A binder for this site on a metal-binding protein from Moritella has to satisfy two kinds of chemistry at once: a helical surface bearing alanine, leucine and methionine, and the polar and charged side chains around it, both acidic and basic.

The target sequence is: MTESIHGREIVALLAAQSQGMKEAELLNLIGKQFPQDLFHTCKIKGMDKAQILANMMTKGRIVEKNSVLVAETSCGCKNK

The starting antibody Fv is: VH: EVQLVESGGGLIQPGGSLRLSCAASGLTFGVYLMSWVRQAPGKGLEWVSVIITELQIYYADSVKGRFTISRDNSKNTLYLQMNSLRAEDTAVYYCARLRGGLDSWGQGTLVTVSS VL: DIQMTQSPSSLSASVGDRVTITCQASQDNIEILNWYQQKPGKAPKLLIYDTDNLQTGVPSRFSGSGSGTDFTFTISSLQPEDIATYYCQQSNGNVSTFGQGTRLEIK

Predicted complex (target, then binder):
Amino acid sequence: MTESIHGREIVALLAAQSQGMKEAELLNLIGKQFPQDLFHTCKIKGMDKAQILANMMTKGRIVEKNSVLVAETSCGCKNK
Amino acid sequence: EVQLVESGGGLIQPGGSLRLSCAASGLTFGVYLMSWVRQAPGKGLEWVSVIITELQIYYADSVKGRFTISRDNSKNTLYLQMNSLRAEDTAVYYCARLRGGLDSWGQGTLVTVSS
Amino acid sequence: DIQMTQSPSSLSASVGDRVTITCQASQDNIEILNWYQQKPGKAPKLLIYDTDNLQTGVPSRFSGSGSGTDFTFTISSLQPEDIATYYCQQSNGNVSTFGQGTRLEIK
Repeated sequence: MTESIHGREIVALLAAQSQGMKEAELLNLIGKQFPQDLFHTCKIKGMDKAQILANMMTKGRIVEKNSVLVAETSCGCKNK
Repeated sequence: EVQLVESGGGLIQPGGSLRLSCAASGLTFGVYLMSWVRQAPGKGLEWVSVIITELQIYYADSVKGRFTISRDNSKNTLYLQMNSLRAEDTAVYYCARLRGGLDSWGQGTLVTVSS
Repeated sequence: DIQMTQSPSSLSASVGDRVTITCQASQDNIEILNWYQQKPGKAPKLLIYDTDNLQTGVPSRFSGSGSGTDFTFTISSLQPEDIATYYCQQSNGNVSTFGQGTRLEIK
């Protein structure tokens, strides 16, 4: 069965890119890294890569700065 | 501080088109995460659309195919193109910034769709 | 499509009362649940975001809680200025819906 990837993995993938990424480049990287194109959060299942990216941006885990997307590693991180 | 000012509302006949504008200003301006919300007179709030990025745009089913959200970064302006308008589209239209929730709202602009 | 049902649709309470408003989702597919206050002739104001986070500048008498499909908004001690209509809003991070609203009046 296809394994679903938690949205935190998308945040971590972006965090590894020291200079951030343009959205199209990030979506391409996500597609290469997670070809199953199936993502979830603690609350929602069954998202594709575009939907999980939108979810992470709406939650503030990924933000736009200087025309690139960057991970916001400190945002909402009460689960240590 | 963020200030949002809607414009472009008015009276239009069914089947007509209008383009709403939302001019944004403030020290912390983010163009990507913006939303349109409407409220028919005497009724509750209805979410209409969100633009998260140029590629991540979502609509309520009631307006999908008829309304188009867009933005012009050079003008710090959000737009809502409304086509094939119906009487049930009559509402005050608000633009709002999305940051966790809709934390800044404009004053609204009234759209009336009537013969 | 997720429907949000608020209860009650309207209520009257006295100054100092604890007021509770609930919001129930048709499906357990909610990422974010927010609460808004709207006074007549004004734009809505965000009070609570992401279930239980108090928006900056909002009095501490307002609070939120819940999970899954059931969410609660509470005013611990009702004040005269709290007369308004209150709305919940769900988001899956993409699309969103509002509850139908709860009109709150002071007795």

Every structure and effect on binding here is a computational prediction, not a measurement. Numbering is sequential along each chain, with no antibody scheme applied. Binder residues are marked heavy or light, and all others belong to the target. Each mutant is made from and compared with the reference, the best design up to that point.

The first mutant is heavy Gln56→Asp + light Ile30→Ser. The glutamine hydrogen-bonds to Glu23 and rests on Ala50 and Ala54, while the isoleucine grazes Lys43 and Ile44. What follows for predicted binding is a large impairment. No reliable pose emerges. Aspartate may be repelled by Glu23, although the two replacements cannot be judged separately.

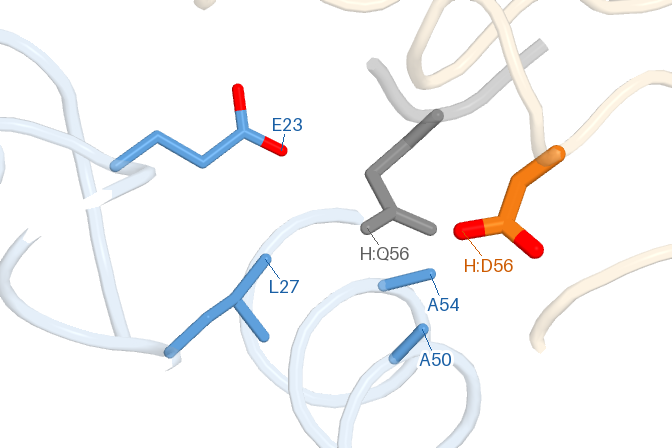
Heavy Gln56→Asp with Glu23, Leu27, Ala50 and Ala54, showing the old side chain in gray, the new in orange and target residues in blue. Only one of the repeated predictions is pictured each time, with dashes for its possible hydrogen bonds; the description keeps to bonds found in a majority of the models.

Light Asp28→Lys reverses a charge that has no steady target contact. The mutant is predicted to bind about the same, and the replacement is not kept. The lysine only brushes Lys43, which suggests a peripheral position.

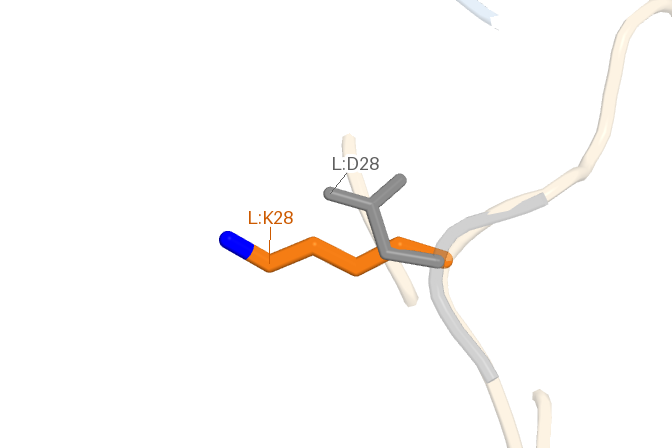
Light Asp28→Lys, with no target residue near enough to draw.

Heavy Thr53→Ser removes a methyl group from a CDR-H2 residue that hydrogen-bonds to Glu23 and lies against Glu23 and Met57. It seems to enhance predicted affinity greatly, and this mutant becomes the reference. Serine keeps the hydrogen bond and the Met57 contact but stops pressing on Glu23. Across the interface, light Asn29 gains a hydrogen bond to the Lys45 backbone and light Asn94 meets Gln51. Losing the methyl probably relieves crowding and lets the whole Fv settle.

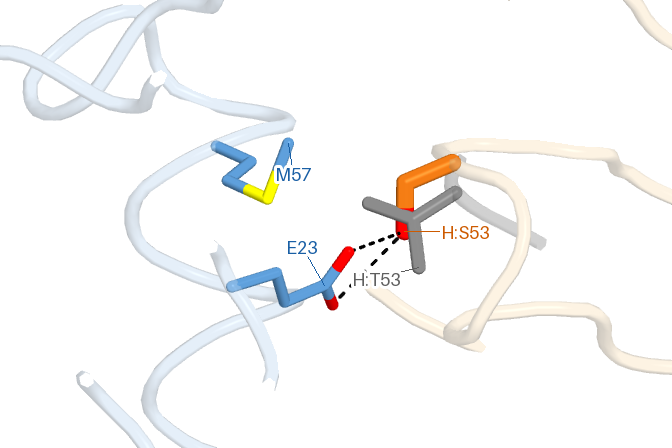
Heavy Thr53→Ser with Glu23 and Met57.

Heavy Val31→Tyr + heavy Ser53→Thr enlarges a CDR-H1 residue with no steady contact and restores the methyl beside Glu23 and Met57. Relative to the reference, this mutant is expected to bind worse. The tyrosine reaches Glu64 and Lys65, but threonine again presses on Glu23, heavy Leu55 leaves Ala24, and light Asn29 loses its Lys45 bond. The threonine is the likelier cause, given the previous comparison.

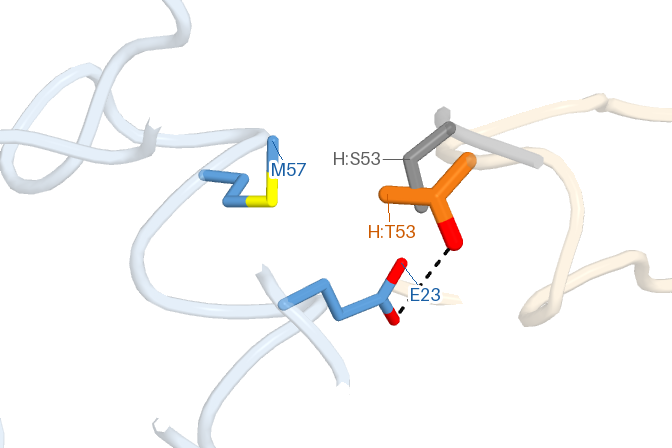
Heavy Ser53→Thr beside Glu23 and Met57.

Light Glu31→Asp shortens a CDR-L1 side chain that hydrogen-bonds to Thr41 and Asn55, lies against Ile44 and forms a salt bridge with Lys59. The predicted verdict for binding is severe impairment. Aspartate keeps the Asn55 bond and the salt bridge but loses Thr41, while light Asn92 and light Asn94 lose their holds on Asn55 and Gln51. Charge alone appears insufficient without glutamate's reach.

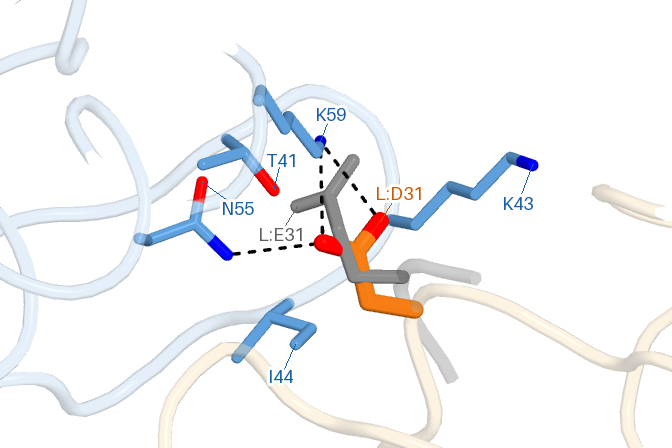
Light Glu31→Asp among Thr41, Lys43, Ile44, Asn55 and Lys59.

Light Glu31→Lys puts a positive charge into the same network of Thr41, Asn55 and Lys59. A large loss of predicted binding follows. The pose shifts, with the lysine lying on Ile44 and Met47 and bonding to the backbone of Lys45 and Gly46, and several CDR-H2 contacts break. Repulsion from Lys59 plausibly drives the move.

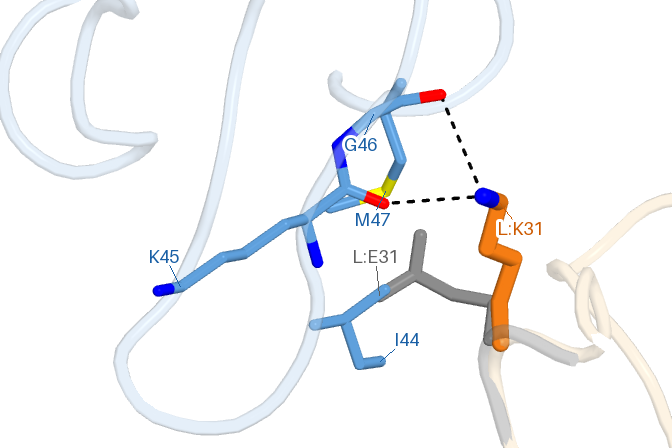
Light Glu31→Lys with Ile44, Lys45, Gly46 and Met47, the old binder laid onto the new pose.

Heavy Ile52→Leu + heavy Gln56→Met alters two CDR-H2 residues, the first touching Ala54 and Met57, the second Glu23, Ala50 and Ala54. The pair is predicted to make the Fv bind far worse. With no dependable pose, contacts cannot show which replacement is responsible.

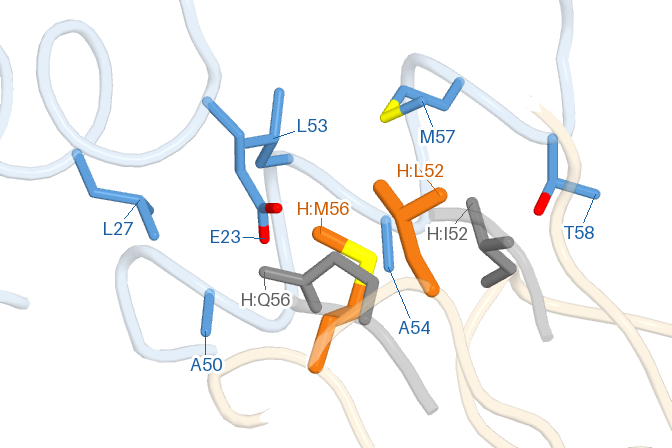
Heavy Ile52→Leu + heavy Gln56→Met with Glu23, Ala50, Ala54, Met57 and their neighbors.

Heavy Glu54→Arg + heavy Leu98→Gln changes residues that only skim Glu23 and Thr58, respectively. It seems to leave predicted affinity intact and is not carried forward. Arginine grazes Glu23 and Glu64, and glutamine grazes Thr58. Heavy Leu55 gains a backbone hydrogen bond to Glu23 as light Asn29 loses its bond to Lys45, perhaps an even trade.

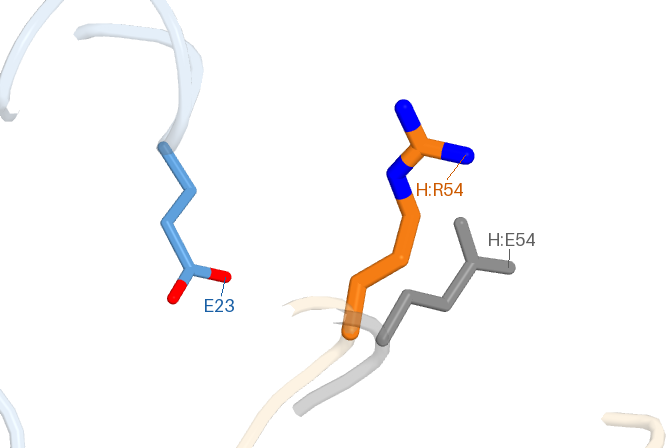
Heavy Glu54→Arg near Glu23.

Heavy Leu55→Glu + heavy Leu98→Lys puts charges in place of one leucine resting on Glu23 and Ala24 and another brushing Thr58. Against the reference, this mutant is expected to bind far worse. Its placement on the target is uncertain. An acid beside Glu23 is a plausible cause, though the lysine may contribute.

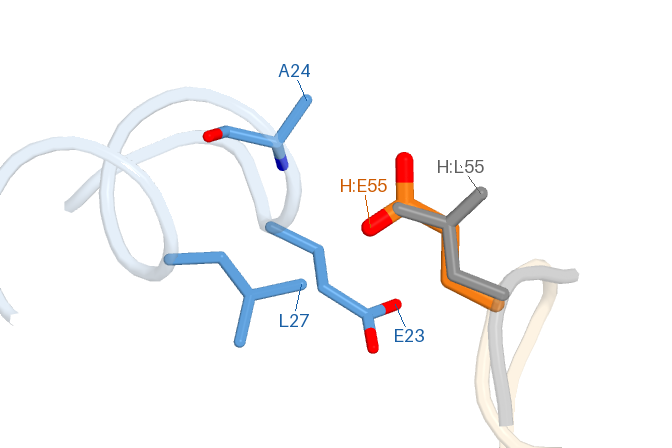
Heavy Leu55→Glu with Glu23, Ala24 and Leu27, the mutant laid onto the reference pose.

Heavy Tyr58→Trp + light Gly93→Glu enlarges both a ring lying on Ala54 and a CDR-L3 glycine whose backbone hydrogen-bonds to Thr58. With both introduced, the computed verdict is severe impairment. No trustworthy pose results. Either larger side chain might obstruct the approach to the helix.

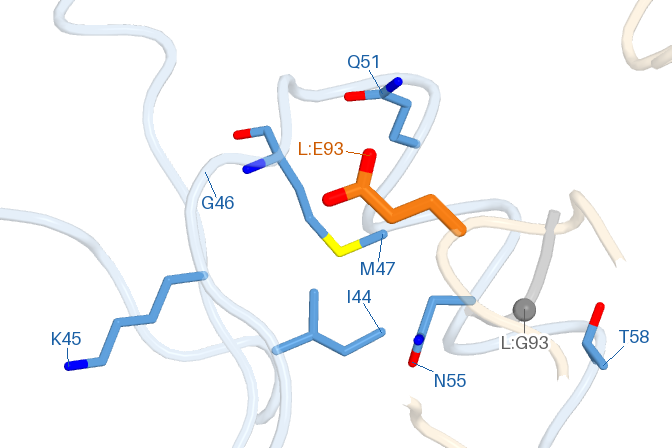
Light Gly93→Glu with Ile44, Met47, Gln51, Asn55 and Thr58, the mutant laid onto the reference pose.

Heavy Leu33→Gln puts an amide at a CDR-H1 position in faint contact with Met57 and Thr58. The modelled consequence for binding is a steep decline. Glutamine both touches and hydrogen-bonds to Thr58, so the contacts do not explain the loss. Stripping water from the amide may cost more than the bond returns.

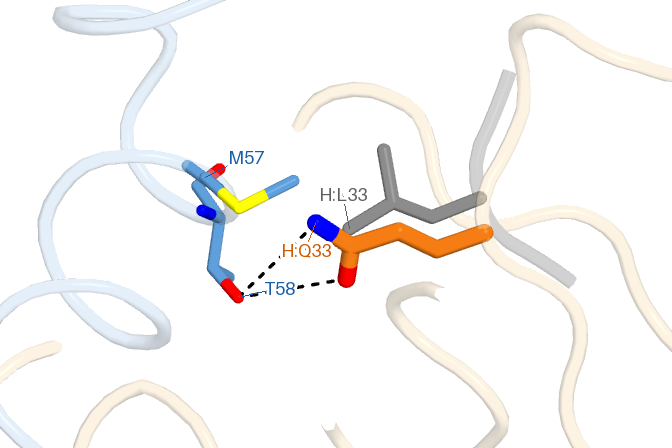
Heavy Leu33→Gln with Met57 and Thr58.

Heavy Tyr58→Leu + light Ile30→Leu removes the ring over Ala54 and reshapes a side chain grazing Lys43 and Ile44. Together they are predicted to make binding far worse. No pose can be assigned with confidence. The ring may matter, or the isoleucine may support CDR-L1, but neither is tested alone.

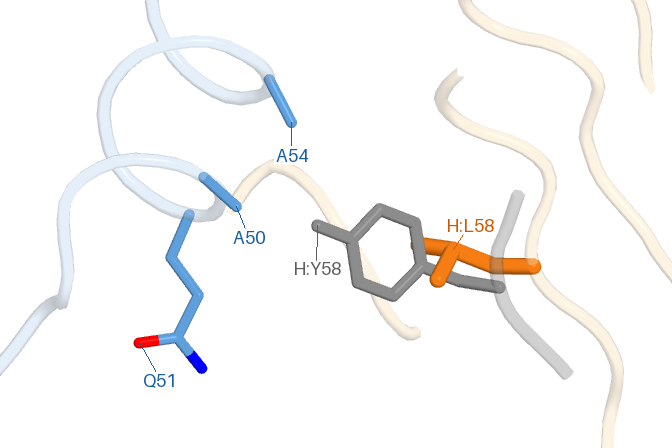
Heavy Tyr58→Leu with Ala50, Gln51 and Ala54.

Heavy Gln56→Arg places a cation where glutamine bonds to Glu23 and covers Ala50 and Ala54. It seems to diminish predicted affinity sharply. Arginine forms a salt bridge with Glu23 and stays on Ala54 but leaves Ala50, and the light chain loses its Lys45 bond and its packing against Gln51. A long, charged group probably fits this largely nonpolar patch poorly.

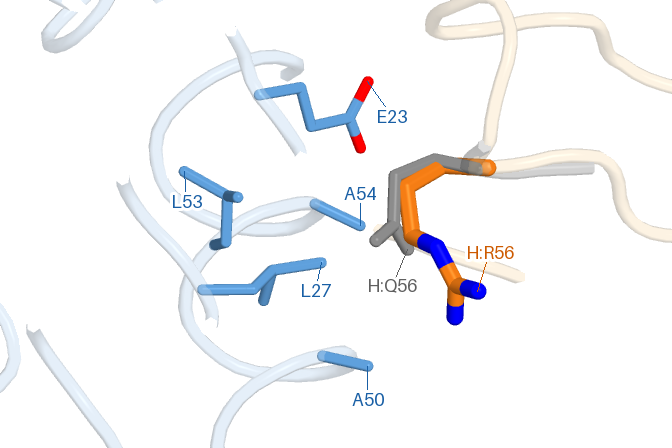
Heavy Gln56→Arg with Glu23, Leu27, Ala50, Leu53 and Ala54.

Heavy Leu98→Met + light Gly93→Val changes two neighbors of Thr58, the leucine that skims it and the glycine whose backbone bonds to it. Relative to the reference, binding is expected to be far worse. Methionine settles on Thr58, while valine meets Ile44, Met47 and Gln51 without the backbone bond. Heavy Tyr58 leaves Ala54, and light Glu31 no longer lies against Thr41. Valine's bulk may displace the binder, though its effect is not isolated.

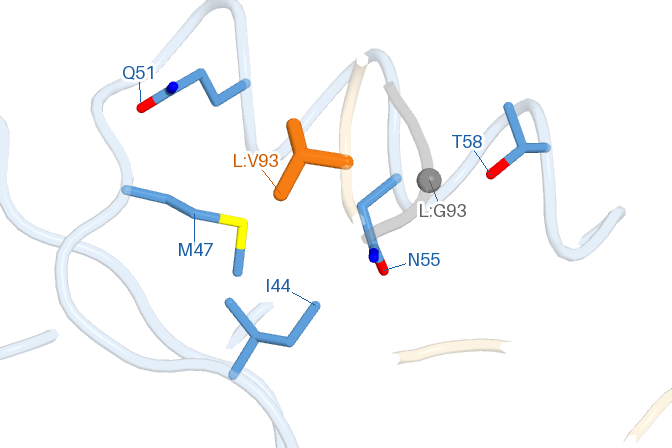
Light Gly93→Val with Ile44, Met47, Gln51, Asn55 and Thr58.

Heavy Ser53→Thr + light Asp52→Ser alters the serine touching Glu23 and Met57 and a CDR-L2 acid with no steady contact. The predicted verdict is a large impairment. The new light-chain serine also finds no steady partner, threonine presses on Glu23, and the Lys45 bond and Gln51 packing gained with heavy Ser53 disappear. That reversal again points to the methyl group.

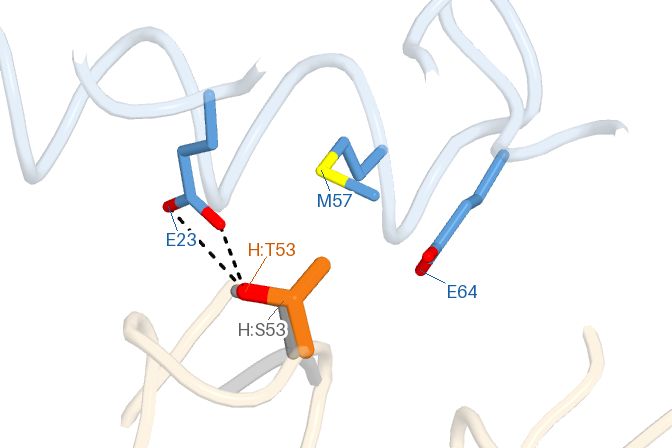
Heavy Ser53→Thr with Glu23, Met57 and Glu64.

Heavy Gln56→Leu + light Ile32→Leu replaces the glutamine spanning Glu23, Ala50 and Ala54 and an isoleucine at the edge of Thr58 and Lys59. What follows for predicted binding is enhancement, and both replacements enter the reference. Heavy Leu56 gives up the Glu23 bond but covers Leu53 as well as both alanines. Light Leu32 remains marginal, and heavy Gly100 gains a backbone-to-backbone hydrogen bond with Thr58. A better nonpolar fit to the helix is a reasonable explanation, but the credit belongs to the pair.

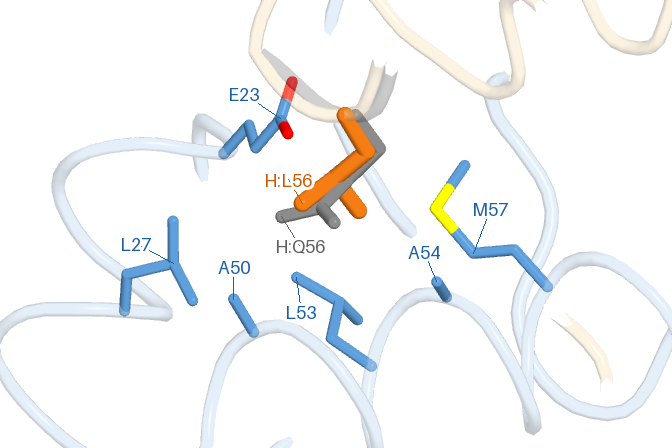
Heavy Gln56→Leu with Glu23, Leu27, Ala50, Leu53, Ala54 and Met57.

Heavy Phe29→Tyr + heavy Ser53→Pro changes a ring grazing Glu64 and Asn66 and the serine that bonds to Glu23 and touches Met57. The mutant is predicted to bind far worse. Tyrosine rests on Lys65, proline meets Glu23 and Met57 with no hydrogen bond, and light Asn29 releases Lys45. Proline may bring back threonine's crowding without its hydroxyl, although the tyrosine could share the blame.

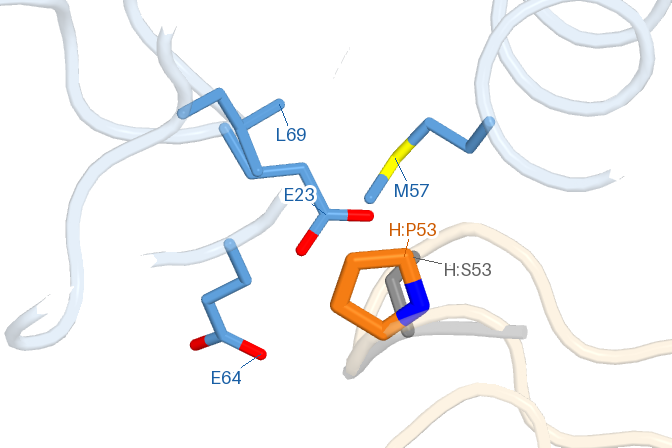
Heavy Ser53→Pro with Glu23, Met57, Glu64 and Leu69.

Heavy Ile52→His substitutes a polar ring for the aliphatic side chain on Ala54 and Met57. It seems to diminish computed affinity greatly. Histidine keeps both contacts and hydrogen-bonds to Thr58, but heavy Tyr32 loses Glu64, heavy Ser53 loses Met57 and light Asn29 loses Lys45. The ring probably disturbs the seating of the surrounding loops.

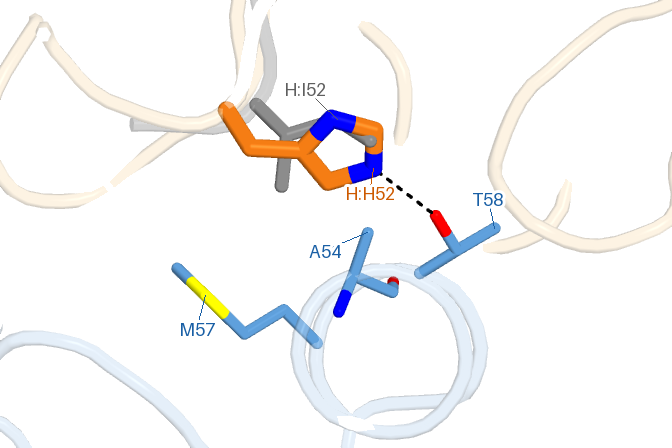
Heavy Ile52→His with Ala54, Met57 and Thr58.

The best design overall carries heavy Thr53→Ser + heavy Gln56→Leu + light Ile32→Leu. Its interface is confidently modelled, and it is predicted to bind far better than the start.

Its sequence is: VH: EVQLVESGGGLIQPGGSLRLSCAASGLTFGVYLMSWVRQAPGKGLEWVSVIISELLIYYADSVKGRFTISRDNSKNTLYLQMNSLRAEDTAVYYCARLRGGLDSWGQGTLVTVSS VL: DIQMTQSPSSLSASVGDRVTITCQASQDNIELLNWYQQKPGKAPKLLIYDTDNLQTGVPSRFSGSGSGTDFTFTISSLQPEDIATYYCQQSNGNVSTFGQGTRLEIK

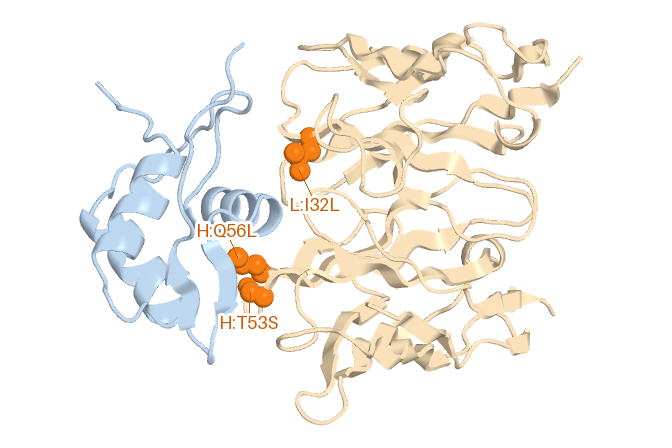
The final complex, with the target pale blue, the binder pale orange and side chains that differ from the start as orange spheres.

The predictions favor nonpolar cover for Ala50, Leu53, Ala54 and Met57, supplied by heavy Ile52, heavy Leu56 and heavy Tyr58, with heavy Leu55 against Glu23 and Ala24. Beside Glu23 they favor the small hydroxyl side chain of heavy Ser53. On the polar side they favor light Glu31, long enough to link Thr41, Asn55 and Lys59. Light Asp50, paired with Lys43, is untested, and light Gly93 looks worth keeping for its backbone bond to Thr58, though the evidence comes only from double mutants. The predictions disfavor extra bulk at heavy position 53, charge at heavy position 56, a shorter or basic residue at light position 31, and polar groups at heavy positions 33 and 52, even when these add a hydrogen bond.